Client: The target is Fasciclin, from bacteria: MGDSIVDIAVADGRFTTLVAAVQAAGLAETLAGEGSFTVFAPTDDAFAALPEGTVEGLLNDIPALTDILLYHVVDGAVPAETVVTLDSATTLQGSDVTIEVRDGNVFLNGDVQVIITDIQASNGIIHVIDGVLLPQ

The starting nanobody is: QVQLVESGGGLVQAGGSLRLSCAASGSIDRVIFSGWYRQAPGKQRELVAAILSNGRPEYADSVKGRFTISRDNAKNTVYLQMNSLKPGDTAVYYCNLRSLRRGRAYDYWGQGTQVTVSS

Computed backbone of the complex, before any changes:
Amino acid sequence: MGDSIVDIAVADGRFTTLVAAVQAAGLAETLAGEGSFTVFAPTDDAFAALPEGTVEGLLNDIPALTDILLYHVVDGAVPAETVVTLDSATTLQGSDVTIEVRDGNVFLNGDVQVIITDIQASNGIIHVIDGVLLPQ
Amino acid sequence: QVQLVESGGGLVQAGGSLRLSCAASGSIDRVIFSGWYRQAPGKQRELVAAILSNGRPEYADSVKGRFTISRDNAKNTVYLQMNSLKPGDTAVYYCNLRSLRRGRAYDYWGQGTQVTVSS
């Protein structure tokens, strides 16, 4: 069934931790379903940079995990050319992610860099990031 | 505007059963989490049972095999069947729903219902 955001993340191989987290929270159908989304997708290396035990703790705290996952999602398809015009974006979690452009690179919340942009999905857009976004 | 009302709490002897209900008033769209939490005096609130977005139930280890969460879509109500109750289950039980609406998540909480398990 087409290349949804979730389908692309599963097939890519760089997002195994993100996919496991989405499945653990039961959000796969929500993110594959009706509507259009922009996902700031942390790589497995981004998750590995978190303090030891953080991912395990979140997998055992589904409400907190859901909160963090939804903080990586913005309603609607927002291409990189739009992202660079914004000072912030409101996430599905409800809090904003700040956006800053430095030397042609996009930084979220001051220090998380967007490293690959505009991966097109049937239900939105994926931007790959090098760190995990945590609600401020 | 959504409001959650818990009911079904009370005093029960160890080994007994109670069924908690959480009725939602108003229109709720795209529920991604339905859960029961509890908080005993001097302790942090803890998740007891949940129904995830995909319908999968999750349970705290301390209640597995004794508690069952369920949902009645016709009544817009979430239930917690609590069997084989122990004094350690004594707490205020809170219902939580998380709804995804208009591009963001909203949390709704009930006011809580007291469950007291006597030995």

Consultant: All structures and outcomes here are computed predictions, not measurements, and real binding may differ.

Client: With each chain numbered sequentially, does L100→F in the binder improve binding to the target?

Consultant: No, a large regression is predicted. L100, in CDR3, rests against target L92, a natural pairing of two hydrophobic side chains. With phenylalanine, the binder has no reliable placement on the target, so there are no new contacts to examine. The rigid ring may be too bulky for this spot. The starting design remains our template.

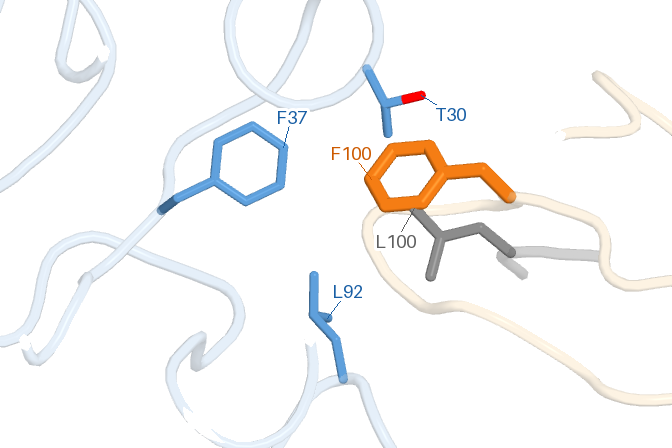
L100→F near target T30, F37 and L92, with the old side chain in gray, the new one in orange and target residues in blue. The close-ups each come from a single predicted structure, whose polar contacts are dashed; the discussion ignores those that don't recur across predictions.

Client: How would you rate F33→Y for affinity: positive, negative or null?

Consultant: Positive, by the prediction. F33, in CDR1, lies against target P63. Tyrosine keeps that contact and also reaches T66, so its hydroxyl plausibly suits the polar edge of this helix while the ring still covers the proline. Elsewhere, binder R30 gains contact with target T30 and G33, and binder E58 with target I62, although binder S53 loses its hydrogen bond to target T30. This design becomes the template.

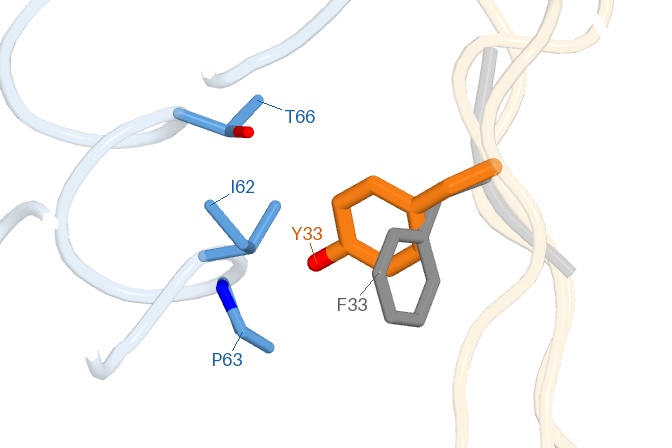
F33→Y beside target I62, P63 and T66.

Client: Does L52→F/N54→K favour or disfavour binding?

Consultant: It is expected to disfavour binding strongly. Both positions are in CDR2, where L52 meets target A25 and N54 only grazes target G26 and E29. A lysine might seem a good partner for that glutamate, but no dependable complex emerges. This design alone cannot tell us which change is responsible.

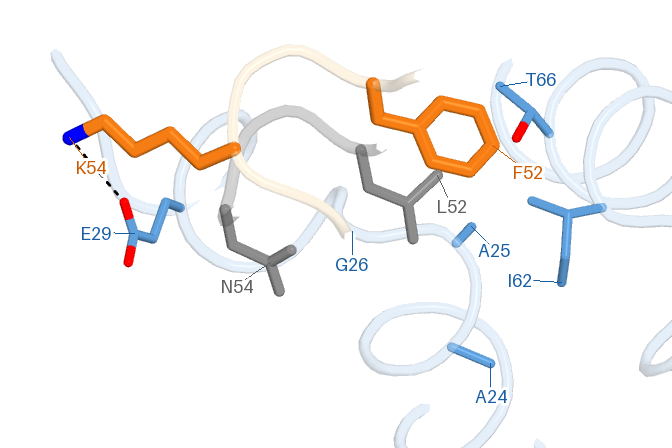
L52→F/N54→K with target A25, G26, E29 and their neighbours.

Client: Is L52→F by itself an improvement?

Consultant: No, the predicted regression is again large. Replacing the leucine next to target A25 is enough to leave the binding mode unresolved, which suggests there is too little room for an aromatic ring. The effect of the lysine alone remains unknown.

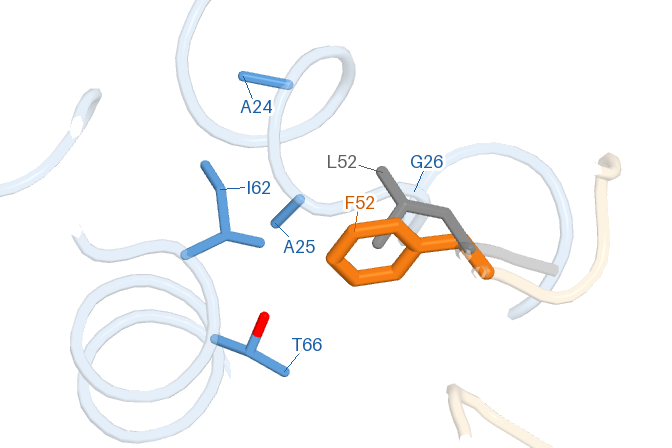
L52→F near target A24, A25, G26, I62 and T66.

Client: How do you rate E58→D for affinity?

Consultant: Negative, as modelled. E58, in CDR2, touches target I62. The shorter aspartate keeps that contact and adds a hydrogen bond to the I62 backbone, while binder L52 also reaches I62. These gains do not explain the decline, and the template keeps E58.

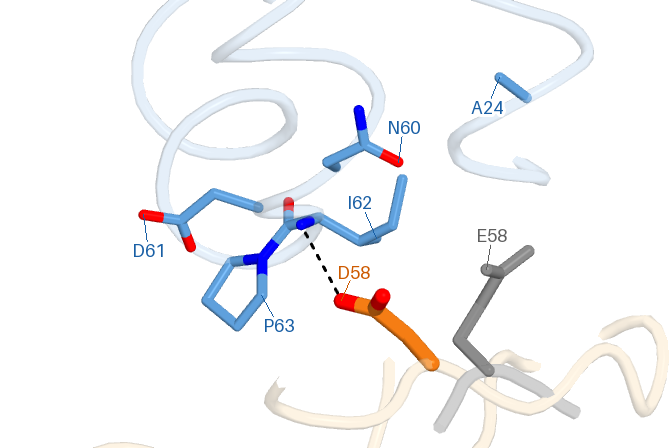
E58→D alongside target N60, D61, I62 and P63.

Client: Would E58→N/S99→G favour or disfavour binding?

Consultant: It favours binding in the prediction. N58 touches target I62 as the glutamate does, and CDR3 position 99 has no lasting target contact as either serine or glycine. Binder R30 loses its contact with target G33 and a hydrogen bond to the backbone of target E34. Removing a negative charge near target D61 could help, or glycine could let CDR3 bend more comfortably, but neither change can take the credit alone. Both enter the template.

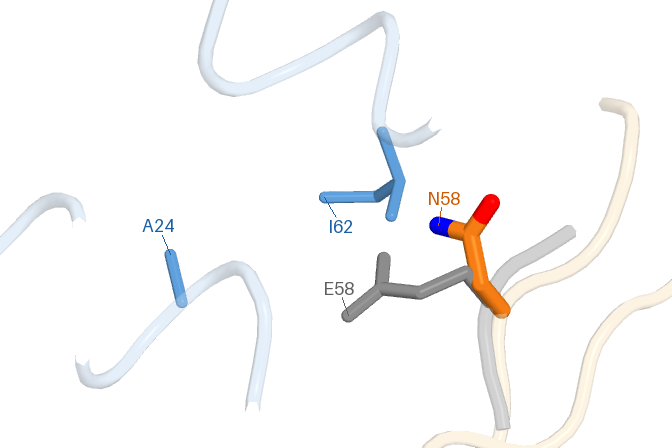
E58→N with target A24 and I62.

Client: Does N54→Q represent an improvement?

Consultant: No, a computed regression. Binder N54 only brushes target Q23 and G26, whereas the longer glutamine hydrogen-bonds to target E29. Binder Y33 and L52 also gain contact with target I62, and binder A50 with target P63. However, binder S53 loses its hydrogen bond to the backbone of target G26. Reaching E29 may shift CDR2 at a cost that outweighs the gains.

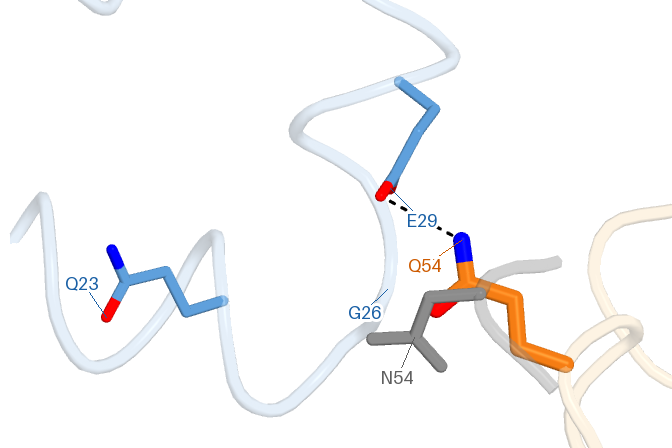
N54→Q near target Q23, G26 and E29.

Client: Is N58→S positive, negative or null for affinity?

Consultant: Negative is the expectation. Binder N58 sits against target I62, which serine scarcely reaches. Both side chains are neutral and polar, so lacking a charge is apparently not enough here; length seems to matter too. N58 stays.

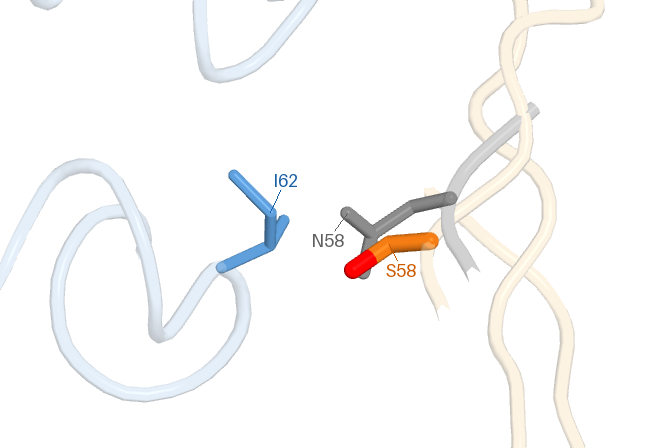
N58→S next to target I62.

Client: What about R30→N: does it favour or disfavour binding?

Consultant: It is predicted to disfavour binding heavily. R30, in CDR1, lies along target T30 and hydrogen-bonds to its backbone, while asparagine makes no persistent contact. The bond from binder S53 to target G26 also disappears. Binder I32, L52 and N58 gain contacts with target T66, I62 and N60 respectively, but these do not compensate. Arginine's long reach probably holds this edge of the interface.

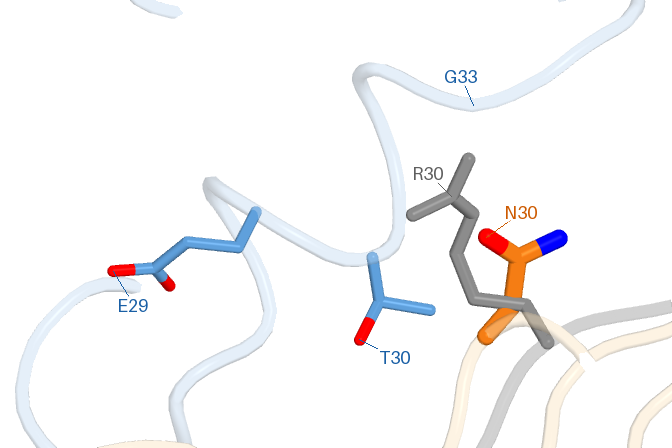
R30→N with target E29, T30 and G33.

Client: Does R30→G/R104→K improve on the template?

Consultant: No, it is modelled as a large regression. Glycine gives up the hold on target T30. In CDR3, R104 touches target G94, whereas lysine forms a salt bridge with target D75. Binder I32 and N58 gain contacts, but the hydrogen bonds from binder S53 and A105 to the backbones of target G26 and L92 are lost. The previous design makes losing R30 a likely contributor, though the lysine's share cannot be separated.

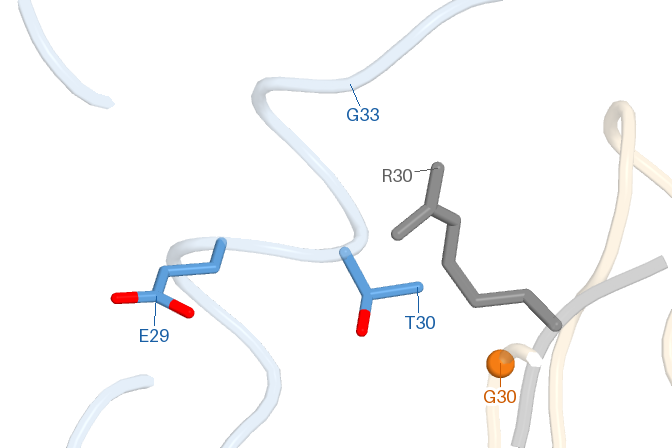
R30→G beside target E29, T30 and G33.

Client: How would you rate L52→A for affinity?

Consultant: Positive, and by a large predicted margin. In the template, binder L52 meets target A25; alanine sits against target I62 instead. Around it, binder Y33 gains contact with target I62, binder A50 meets target P63, and binder N54 hydrogen-bonds to the backbone of target Q23. I infer that removing bulk lets CDR2 settle closer, which also fits the poor result with phenylalanine. This is the new template.

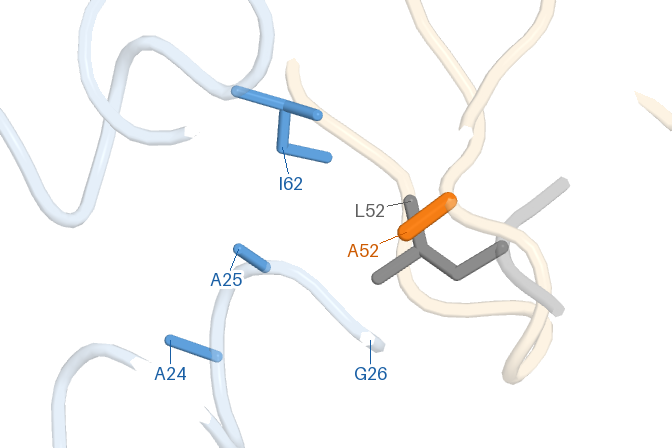
L52→A among target A24, A25, G26 and I62.

Client: Does A50→G favour or disfavour binding?

Consultant: It sharply disfavours predicted binding. The methyl group of A50, in CDR2, touches target P63, and glycine has no side chain to offer. Binder A52 also loses target I62, and binder R56 loses its hydrogen bonds to the backbones of target A24 and L59, although binder R30 gains one to target T30. The methyl may both fill a small space and steady the loop.

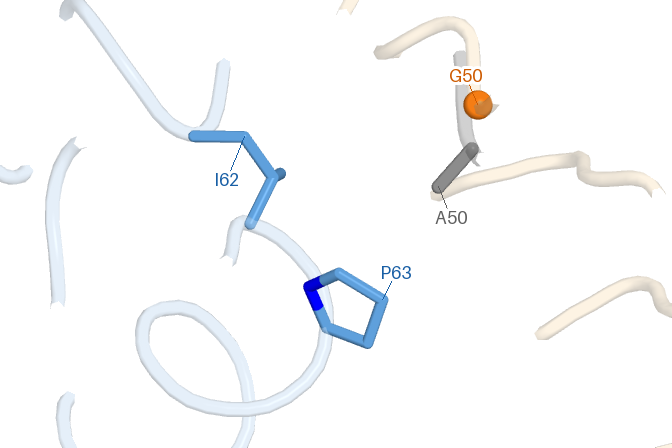
A50→G near target I62 and P63.

Client: Is the R56→F variant an improvement?

Consultant: No, a regression is expected. R56, in CDR2, leans on target A24 and donates hydrogen bonds to the backbones of A24 and L59. Phenylalanine cannot make those bonds and only skims target A24, L59 and I62. Binder I32 gains target T66, but binder R98 loses its bond to the backbone of target Q93. Although A24 and L59 are hydrophobic residues, what they offer here seems to be mainly their carbonyl oxygens.

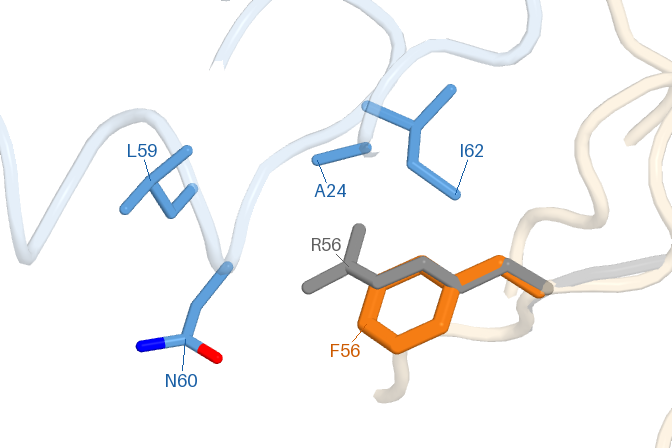
R56→F with target A24, L59, N60 and I62.

Client: Would you call N58→W/R98→Q positive, negative or null?

Consultant: Strongly negative for computed affinity. In this template, binder N58 fits against target N60, D61 and I62 and hydrogen-bonds to the backbones of N60 and I62. Tryptophan loses the D61 contact and the I62 bond. R98, in CDR3, forms a salt bridge with target D67 and bonds to the backbone of target Q93, whereas neutral glutamine merely grazes target T66 and L70. Both changes remove polar interactions, so either or both could be responsible.

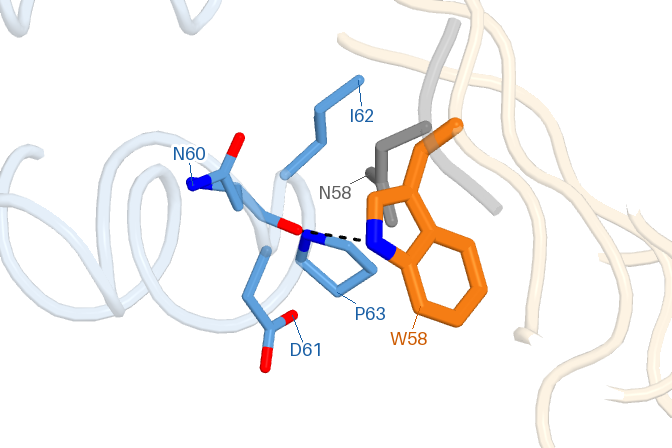
N58→W alongside target N60, D61, I62 and P63.

Client: Can you comment on whether I32→R favours binding?

Consultant: It disfavours binding greatly, according to the prediction. I32, in CDR1, makes a hydrophobic contact with target L27. With arginine, the binder adopts a different pose, in which R32 forms salt bridges and backbone hydrogen bonds with target D111 and D130. A long, charged side chain probably suits the L27 patch poorly, and attractive contacts elsewhere need not make a better complex.

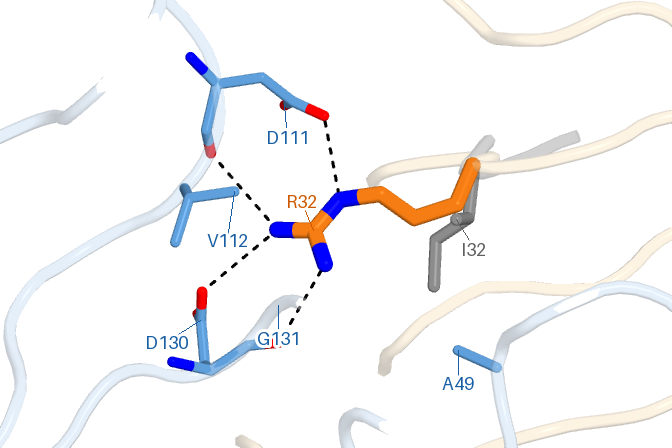
I32→R near target D111, V112 and D130, with the old binder laid onto the new pose.

Client: Does R30→A/A50→Y improve binding?

Consultant: No, a large regression is the prediction. Binder R30 here forms a salt bridge with target E29 and touches target T30; alanine retains only a faint contact with T30. Binder Y50 meets target I62 and P63 and bonds to the I62 backbone, but binder Y33 and A52 lose I62, and framework L47 loses P63. Tyrosine may crowd out its neighbours, though the missing arginine could also account for the decline.

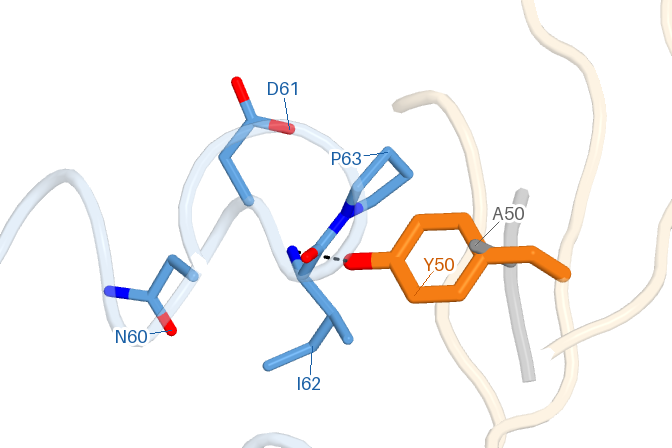
A50→Y beside target N60, D61, I62 and P63.

Client: What is your rating of A52→G for affinity?

Consultant: Negative, as predicted from the modelled complex. The methyl of binder A52 rests on target I62, which glycine hardly touches. Shrinking this position therefore seems to help only up to a point: glycine gives up a useful hydrophobic contact and may loosen the loop.

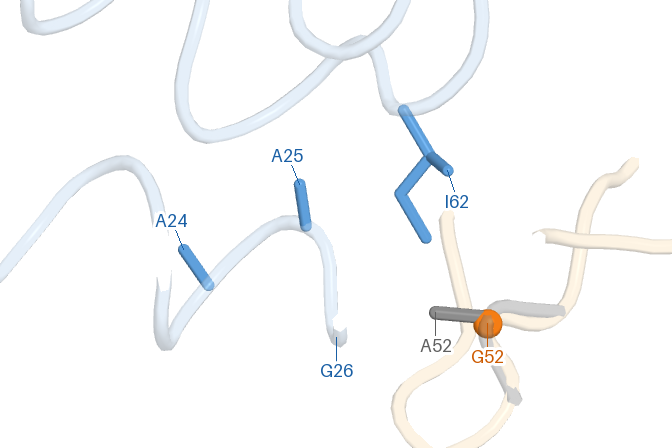
A52→G among target A24, A25, G26 and I62.

Client: Does R98→Y favour or disfavour binding?

Consultant: It is expected to disfavour binding. Tyrosine lies against target T66 and L70, but gives up arginine's salt bridge with target D67 and its hydrogen bond to the backbone of target Q93. With R98 changed alone, we have clearer evidence that aromatic packing probably cannot replace those polar interactions. The template keeps R98.

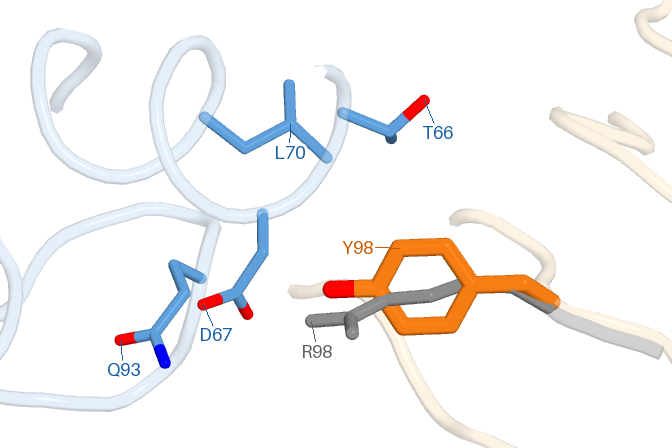
R98→Y with target T66, D67, L70 and Q93.

Client: Which design is best overall?

Consultant: The one carrying F33→Y/L52→A/E58→N/S99→G. It is predicted to bind far better than the starting nanobody, and its interface is modelled with confidence. Its sequence is: QVQLVESGGGLVQAGGSLRLSCAASGSIDRVIYSGWYRQAPGKQRELVAAIASNGRPNYADSVKGRFTISRDNAKNTVYLQMNSLKPGDTAVYYCNLRGLRRGRAYDYWGQGTQVTVSS

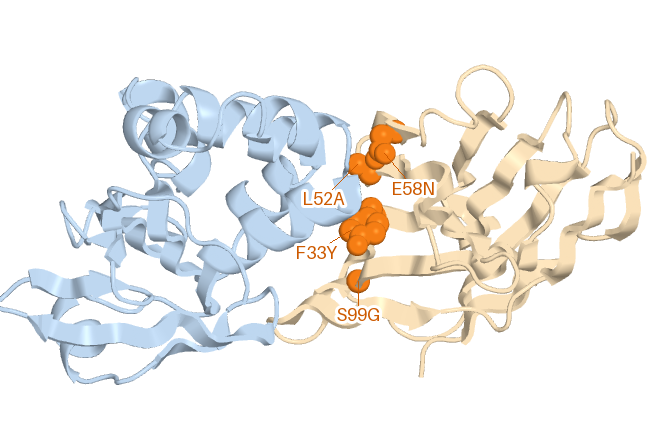
The whole final complex, with the target in pale blue, the binder in pale orange and the side chains that differ from the start as orange spheres.

Client: So what does this target want from a binder?

Consultant: The predictions favour a close fit around target I62, P63 and T66. On the binder, that means tyrosine at 33 and alanine at both 50 and 52, with framework L47 also meeting P63. Position 52 looks especially sensitive to size, since alanine does better than both larger and smaller residues. Aliphatic side chains at binder 32 and 100 suit target L27 and L92.

Around these, the predictions favour long, positively charged hydrogen-bond donors: binder R30 for target E29 and T30, R56 for the backbones of target A24 and L59, and R98 for target D67 and Q93. Shorter polar residues, binder S53, N54 and N58, bond to the target backbone at G26, Q23, and N60 and I62 respectively, although the gain with N58 cannot be separated from G99.

They argue against phenylalanine at 52, 56 or 100, glycine at 50 or 52, arginine at 32, glutamine at 54, aspartate or serine at 58, and giving up the arginines at 30, 56 or 98. A new hydrogen bond or salt bridge often accompanies a worse prediction here, so judge each change by what happens across the whole interface.